# Editing a nanobody against a DUF4252 domain-containing protein

A phenylalanine projects from a helix of the target, a DUF4252 domain-containing protein from Cytophagales, placing an aromatic ring in a site that also includes an acidic loop and a neighbouring strand. The binder is a nanobody, and numbering runs sequentially along each chain rather than following an antibody scheme. All structures and binding changes here are computed predictions, not measurements.

Target sequence: MKKLFPIFLMFWLITLSSFESESVNYEQITFDFFVSDILATDFKNVTSFEFKGKTENSYATLGKFKFCLSPEEKLGTIIESAIKGVKSNEKRIEFKDIEGLKITDFQRSKSDRLFVYPSLHVADNHYVFLLFRNKEQAIKYVFELTPEGDILRSCKLD

Starting binder: QVQLVESGGGLVQAGGSLRLSCAASRRTSSINAMAWFRQAPGKEREFVAKISWYSGIATYGDSVKGRFTISRDKGKNTVYLQMDSLKPEDTAVYYCAAYTPTVGSPFEPYYTYWGQGTQVTVSS

Structure prediction before any mutation:
């Protein structure tokens, strides 16, 4: 009698472990790239920003944009259609303390804020949007990733 | 700039094993993927294996699939190539390469940084 439960649990745990190691967290990859490269390139004087530690559950707060990854309007139209009605569970984003950079939760302040939107799967590739803003400006990014999580292209949205 | 330093090459008998390492400098920015290529005398450079840095997903060239395993240690900024069941045909200089993305650039021809290479010789 006890032999069935232990065997089932062992197989179940092995299956979960294997599945988790193969999952690609496109939002996490894009967040890590923003911190490591985009800050150094676009925001050299930024030493702190606010981030809620999770992805957004929709695109409602992103605002208007012009897609910039392709000269063909069809990809932009497909992406804009795909973000309509997106409702997603918030996904935790992990981050470490980085020397010279402080990332804190949202506060009632004029600090810069980062928003990370849920990934979109369009054709073979994945797309992640970021919004980095304060009260004076908003800078939006889009990233195109392969299924394996390699960043192919990125650009600032207007 | 990123510097890549290969190690672990050498002479080994057919059927043997060898493990290559490639360490990226501590000044590494966002490496998004690392790969191994090889070039035998008189031949064109051949893709061996690639690992996507963040996901750990690997892809292999047909000639090494099932015999070679690529892996990485993110804490050491190092990629490894475990080469098993080696054949004389695997004799080549092995090069490490790193992909760092830029806006609007195609991925494949964009291995931005290359190591100096390490010789692997498989004797009969």
């Amino acid at each position: 009698m006890k032999k069935l439960f232990p065997i089932f649990l062992m197989f179940w745990l092995i299956t979960l472990s294997s599945f988790e190691s193969e999952s690609v967290n496109y939002e996490q990859i894009t967040f890590d790239f923003f911190v490591s490269d985009i800050l150094a390139t676009d925001f050299k004087n930024v030493t702190s920003f606010e981030f809620k530690g999770k992805t957004e559950n929709s695109y409602a707060t992103l605002g208007k944009f012009k897609f910039c990854l392709s000269p063909e309007e069809k990809l932009g139209t497909i992406i804009e259609s795909a973000i309509k009605g997106v409702k997603s569970n918030e996904k935790r984003i992990e981050f470490k303390d980085i020397e010279g950079l402080k990332i804190t939760d949202f506060q009632r302040s004029k600090s810069d804020r980062l928003f990370v939107y849920p990934s979109l799967h369009v054709a073979d590739n994945h797309y992640v949007f970021l919004l980095f803003r304060n009260k004076e400006q908003a800078i939006k990014y889009v990233f195109e990733l392969t299924p394996e999580g390699d960043i192919l292209r990125s650009c600032k949205l207007d | 700039q990123v510097q890549l330093v290969e190690s672990g090459g050498g002479l080994v008998q057919a059927g043997g094993s060898l493990r290559l390492s490639c360490a990226a400098s501590r000044r590494t920015s966002s490496i998004n993927a690392m790969a191994w290529f090889r070039q035998a005398p008189g031949k064109e450079r051949e893709f061996v294996a690639k690992i996507s840095w963040y996901s750990g997903i690997a892809t292999y060239g047909d000639s090494v699939k099932g015999r070679f395993t690529i892996s990485r240690d993110k804490g050491k900024n190092t990629v490894y190539l475990q080469m098993d069941s080696l054949k004389p045909e695997d004799t080549a200089v092995y090069y490490c390469a790193a992909y760092t993305p830029t806006v609007g650039s195609p991925f494949e021809p964009y291995y931005t940084y290359w190591g100096q290479g390490t010789q692997v010789t498989v004797s009969s």

Of the binder's three variable loops, CDR1 initially reaches target Phe33, Asp37, Asp150 and Ile151. CDR2 meets the target's acidic loop at Glu148 and Asp150, while CDR3 rests on target Phe33, Ile151 and Cys155. Each variant edits the best binder so far, called the parent, and is compared with it.

Variant 1. Lys50 to Pro replaces a CDR2 residue that forms a salt bridge with target Asp150. The prediction is a large regression from the parent, which stays. No reliable placement on the target emerges. Proline removes the charge, but it also lacks a backbone NH and may distort the strand supporting CDR2, so the salt bridge need not be the explanation.

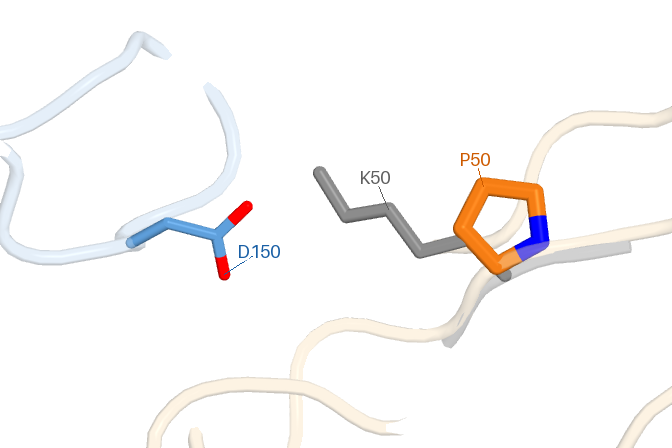
Lys50 to Pro is overlaid on the parent's pose beside target Asp150, with the old side chain gray, the new one orange and the target blue. In every panel, a dashed line is a polar contact in that particular model; only those that persist from model to model count as bonds in the text.

Variant 2. Ser30 to Pro comes with Ser55 to Asn. Binder Ser30 lies against target Phe33 and hydrogen-bonds through its backbone to target Asp37, while binder Ser55 bonds to the backbone of target Glu148. The predicted consequence for complex formation is a large loss, and both edits are dropped. The pose is too uncertain to read. Proline cannot donate a backbone hydrogen bond, a plausible cause, though either edit could be responsible.

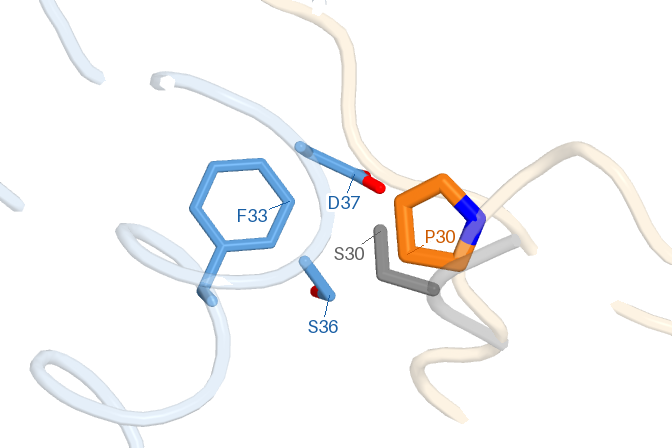
Ser30 to Pro is overlaid on the parent's pose near target Phe33, Ser36 and Asp37.

Variant 3. The edits are Asn32 to Thr, Ser55 to His and Pro101 to Met. The old residues contact, respectively, target Asp150 and Ile151, the target Glu148 backbone, and target Phe33 and Ile151. If you make these edits, predicted binding goes down sharply, so the parent remains. The binder finds no well-defined position. Disturbing all three loops at once may remove too much support, and no single edit can be blamed.

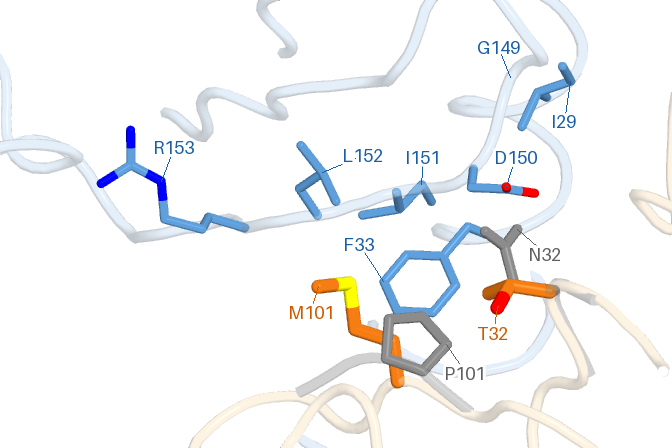
Pro101 to Met and Asn32 to Thr are overlaid on the parent's pose among target residues including Phe33, Asp150 and Ile151.

Variant 4. Ser105 to Asn and Tyr111 to Lys both alter CDR3, where the serine only grazes target Arg153 and the tyrosine has no consistent partner. The prediction is an improvement on the parent, and both edits carry forward. Binder Asn105 makes a backbone-to-backbone hydrogen bond with target Ser154, while binder Lys111 has no lasting contact. Binder Gly104 also bonds to target Ser154, and binder Pro106 and Pro109 settle on target Cys155 and Arg153, respectively. This closer fit along the strand probably outweighs the lost bond from binder Tyr99 to target Ile151 and the lost contact of binder Val103 with target Cys155. The edits' separate contributions are unknown.

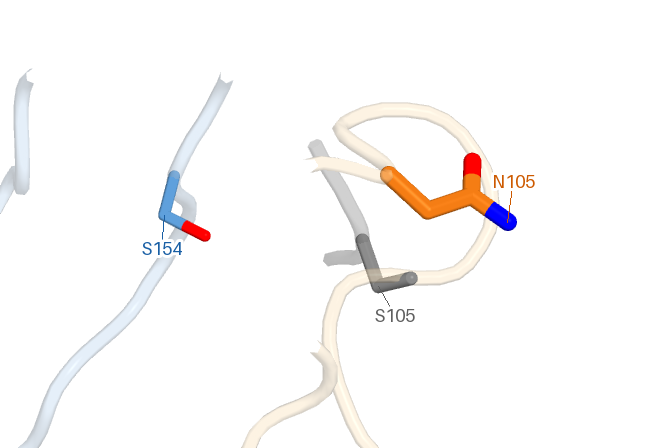
Ser105 to Asn appears beside target Ser154, with the earlier binder overlaid on the variant's pose.

Variant 5. Pro101 to Glu is paired with Thr102 to Phe. The proline sits against target Phe33 and Ile151, and the threonine's backbone bonds to target Ser154. For complex formation, the computed result is a large loss, and neither edit is kept. No dependable pose results. A charge against a hydrophobic patch is probably costly, and the new ring may crowd the strand.

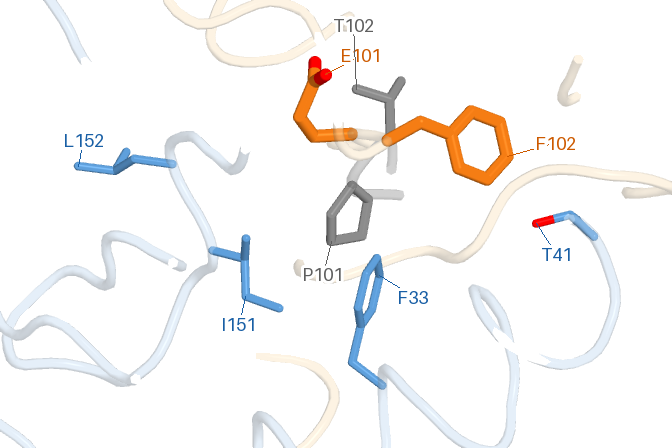
Pro101 to Glu and Thr102 to Phe are shown with target Phe33, Thr41, Ile151 and Leu152.

Variant 6. Ser52 to Asn enlarges a CDR2 residue that hydrogen-bonds to target Asp150. With this edit, predicted binding goes down, and the serine stays. The asparagine keeps that bond and adds packing and a hydrogen bond at target Gly149. However, binder Gly104 and Asn105 release target Ser154, and binder Pro106 leaves target Cys155. Accommodating extra bulk at the acidic loop seems to loosen CDR3.

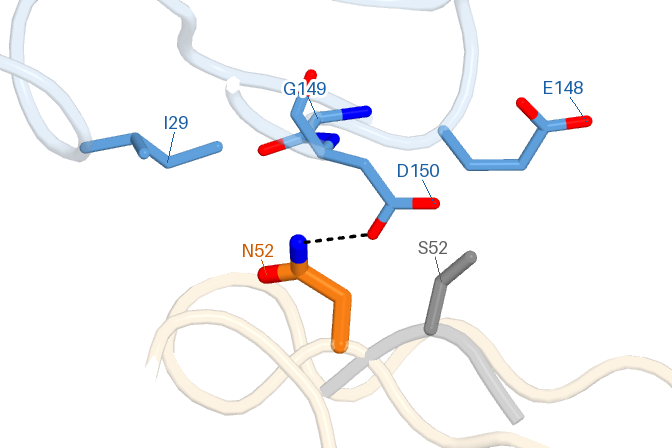
Ser52 to Asn is shown with target Ile29, Glu148, Gly149 and Asp150.

Variant 7. Gly104 to Arg adds a long, positive side chain where the CDR3 backbone bonds to target Ser154. The modelled outcome is a regression from the parent, so glycine is retained. The arginine forms salt bridges with target Asp37 and Asp42 and a hydrogen bond with target Thr41, but binder Thr102 and Asn105 lose their bonds to target Ser154. Reaching for the helix apparently draws the loop off the strand.

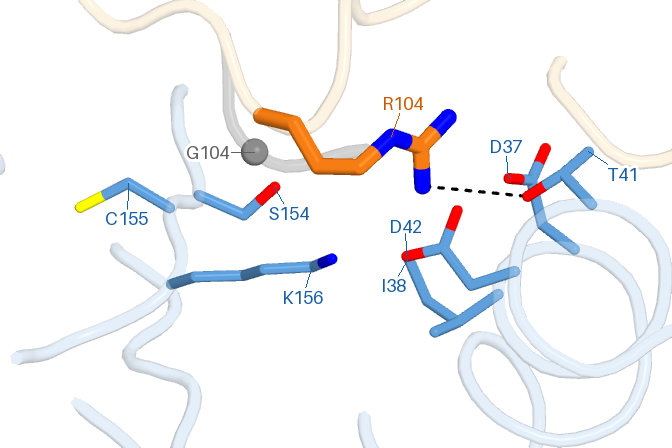
Gly104 to Arg appears among target residues including Asp37, Thr41, Asp42 and Ser154.

Variant 8. Ser52 to Met exchanges the small, polar partner of target Asp150 for a long, nonpolar one. The expected effect on complex formation is a loss, and the edit is set aside. Methionine touches that aspartate without hydrogen-bonding to it, binder Lys50 loses its salt bridge, and binder Asn32 loses packing against the same loop. Together with the asparagine result, this suggests that position 52 suits a small hydrogen-bond donor.

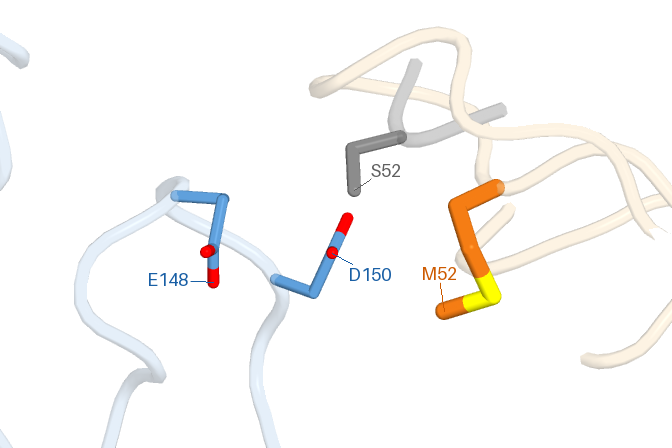
Ser52 to Met is shown beside target Glu148 and Asp150.

Variant 9. Ser30 to Asn changes the CDR1 residue that rests on target Phe33 and bonds to target Asp37. If you make this edit, computed binding falls, and the parent stands. The asparagine still meets the ring but bonds to target Ser36 instead. Binder Val103 leaves target Ile38, and at target Ser154, binder Gly104 rearranges its bond while binder Asn105 loses its own. The longer side chain may unsettle the neighbouring CDR3.

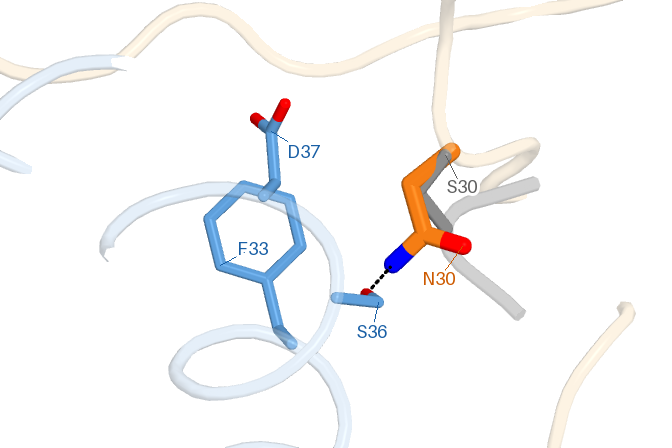
Ser30 to Asn is shown with target Phe33, Ser36 and Asp37.

Variant 10. Asn32 to Ser, Ala33 to Pro and Phe107 to Trp arrive together. The asparagine lies against target Asp150 and Ile151 and bonds to the latter's backbone, the alanine just brushes target Asp150, and the phenylalanine has no regular contact. The prediction is an improvement, and this variant becomes the parent. Binder Ser32 now hydrogen-bonds to target Asp150 and binder Pro33 presses against it, while the tryptophan finds no stable partner. Binder Ser52 gains a bond to the target Glu148 backbone, although binder Lys50 gives up its salt bridge. A snugger fit around the acidic loop is a reasonable explanation, but the credit belongs to the set.

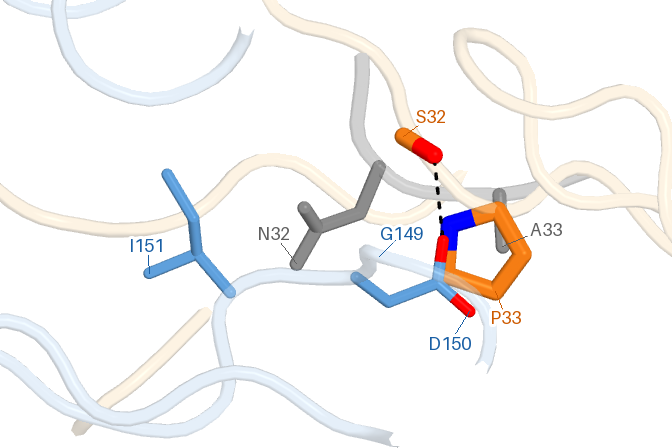
Asn32 to Ser and Ala33 to Pro are shown with target Gly149, Asp150 and Ile151.

Variant 11. Thr102 to Pro alters a CDR3 residue whose backbone bonds to target Ser154. The predicted consequence for the complex is a loss, so threonine stays. The binder shifts, leaving the proline only skimming target Leu152 and Ser154. Binder Gly104 and Pro109 also lose their holds on the strand. Proline's restricted geometry and missing NH probably interfere with backbone bonding here.

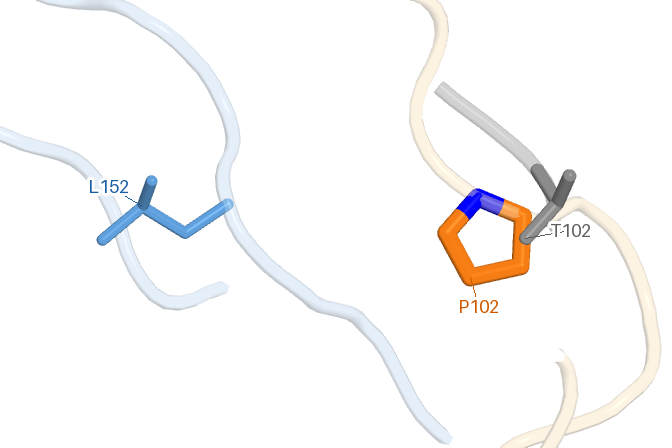
Thr102 to Pro is shown beside target Leu152.

Variant 12. Pro101 to Val puts a branched hydrophobic side chain in place of the ring that meets target Phe33 and Ile151. Make this edit and modelled binding goes down, so it is not retained. Valine touches the same residues, though the pose moves. The contacts alone do not explain the decline; proline's rigidity may help shape CDR3.

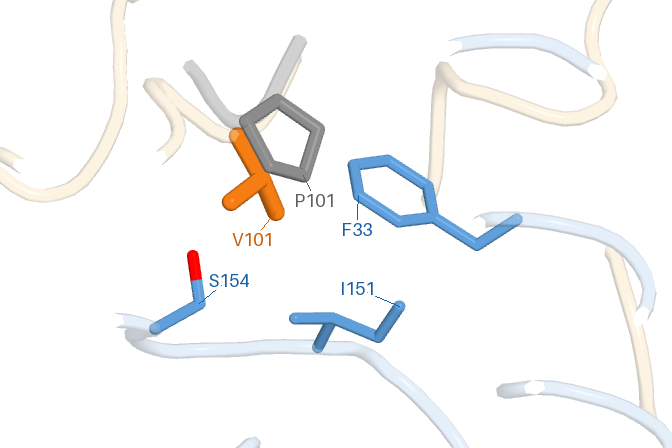
Pro101 to Val is shown with target Phe33, Ile151 and Ser154.

Variant 13. Ser30 to Pro accompanies Ser32 to Met. The first serine touches target Phe33 and bonds to target Ser36 and Asp37, and the second bonds to target Asp150. The computed outcome is a large regression from the parent, and both edits are discarded. The proline scarcely reaches target Asp37, and the methionine has no persistent contact. In the displaced pose, binder Trp107 meets target Ser70 and Pro71, while bonds from binder Ser52 to target Glu148 and binder Gly104 to target Ser154 disappear. Removing both hydroxyls likely unmoors CDR1.

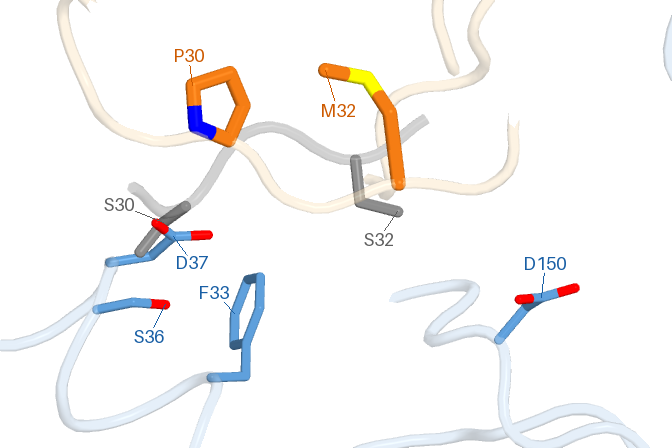
Ser30 to Pro and Ser32 to Met are shown with target Phe33, Ser36, Asp37 and Asp150.

Variant 14. Ser29 to Lys changes a CDR1 residue at the rim, in faint contact with target Ser36 and Asp37. The predicted effect on complex formation is a gain, and the edit joins the parent. The lysine itself only grazes target Asp37, so direct contacts do not account for the result. Longer-range attraction to the acidic helix is one possibility.

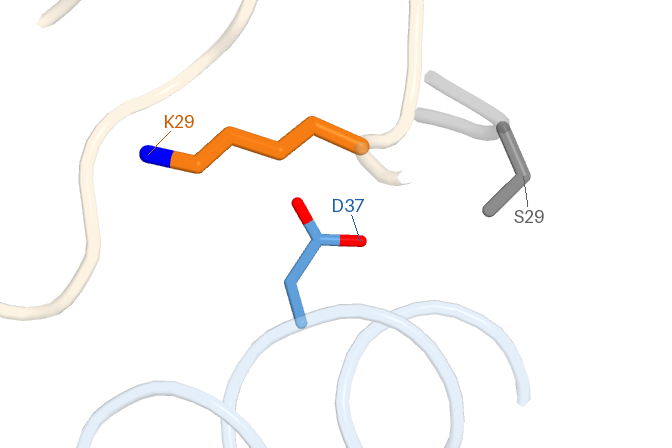
Ser29 to Lys appears near target Asp37, with the earlier binder overlaid on the variant's pose.

Variant 15. Ser30 to Asn is combined with Pro106 to Ser. The old serine engages target Phe33, Ser36 and Asp37, and the proline rests on target Cys155. If you make both edits, predicted binding drops steeply, and the parent is kept. Binder Asn30 retains only the ring contact, and binder Ser106 hardly meets the strand. The pose slides: binder Gly104 bonds to target Lys156 and binder Trp107 reaches target Cys68 and Ser70, while binder Asn105 and Pro109 lose their partners. Weakening both helix and strand contacts may let the binder slip.

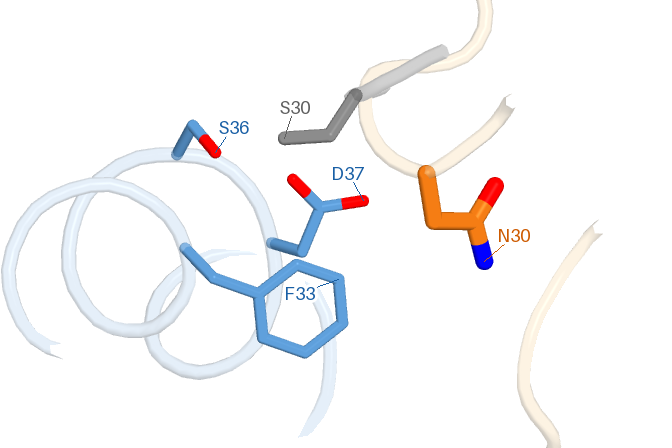
Ser30 to Asn is drawn beside target Phe33, Ser36 and Asp37.

Variant 16. Ser30 to Asn and Pro101 to Val replace neighbours of target Phe33; the serine also bonds to target Ser36 and Asp37, and the proline touches target Ile151. The prediction is a large regression from the parent, so neither carries forward. Both new residues still meet the ring, but position 30 keeps only its backbone hydrogen bond, and binder Val103 withdraws from target Asp37 and Thr41. The salt bridge from binder Lys50 returns without rescuing the design. Each edit is unfavorable alone in an earlier parent, so their costs probably accumulate.

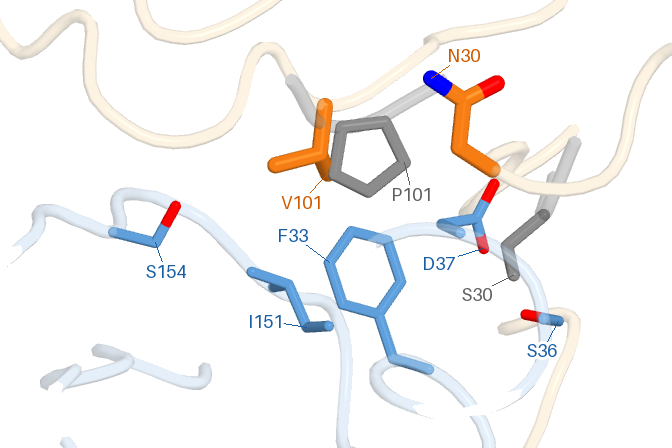
Ser30 to Asn and Pro101 to Val are shown with target Phe33, Ser36, Asp37, Ile151 and Ser154.

Variant 17. Val103 to Thr swaps a methyl for a hydroxyl in a CDR3 side chain nestled among target Phe33, Asp37, Ile38 and Thr41. The modelled consequence for complex formation is a large loss, and valine stays. Threonine keeps only target Ile38, and binder Gly104 and Asn105 release target Ser154. Because the two side chains are similar in shape, added polarity is the likely problem.

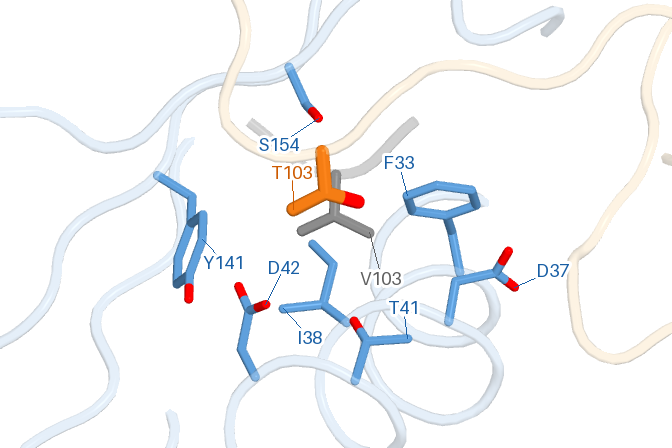
Val103 to Thr appears among target residues including Phe33, Asp37, Ile38 and Thr41.

Variant 18. Val103 to Tyr puts an aromatic ring where valine meets target Phe33, Asp37, Ile38 and Thr41. With this edit, expected binding goes down, and the parent remains. Tyrosine leaves target Asp37 but extends to target Asp42 and Tyr141, hydrogen-bonding to target Thr41 and Asp42. These richer contacts do not explain the decline. As with threonine, burying a hydroxyl may be costly, and the bulk may fit less comfortably.

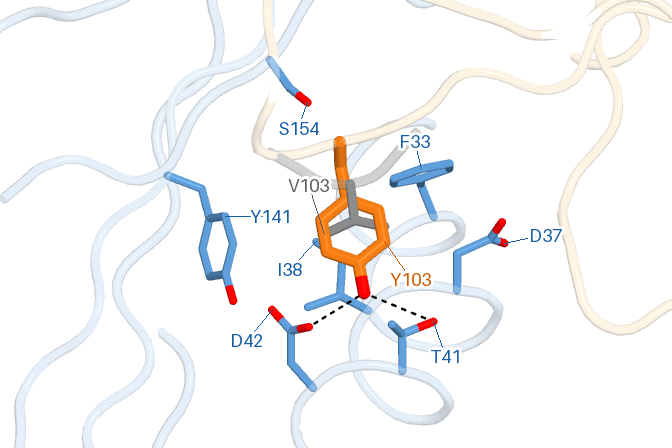
Val103 to Tyr appears among target residues including Phe33, Ile38, Thr41, Asp42 and Tyr141.

The best design overall is variant 14, predicted to bind far better than the start. It carries Ser29 to Lys, Asn32 to Ser, Ala33 to Pro, Ser105 to Asn, Phe107 to Trp and Tyr111 to Lys.

Final binder: QVQLVESGGGLVQAGGSLRLSCAASRRTKSISPMAWFRQAPGKEREFVAKISWYSGIATYGDSVKGRFTISRDKGKNTVYLQMDSLKPEDTAVYYCAAYTPTVGNPWEPYKTYWGQGTQVTVSS

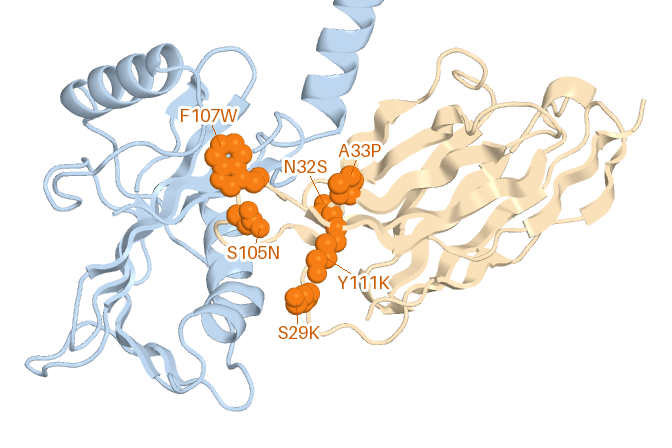
The whole final complex shows the target in pale blue and the binder in pale orange, with side chains that differ from the start as orange spheres.

Around target Phe33, the predictions favor compact binder residues: a hydrogen-bonding serine at 30, a rigid proline at 101 and a nonpolar valine at 103, with lysine at 29 on the acidic rim. At target Glu148 and Asp150, they favor a small donor, serine, at binder position 52, while binder Ser32 and Pro33 are supported as part of a group. Along the target's strand, they favor a CDR3 whose backbone at 102, 104 and 105 bonds to target Ser154, with binder Pro106 and Pro109 resting alongside.

The predictions argue against proline at binder positions 50 and 102, larger residues at 30 and 52, arginine at 104, and hydroxyl-bearing replacements at 103. They also discourage gaining side-chain contacts at the expense of the backbone bonds to the target's strand.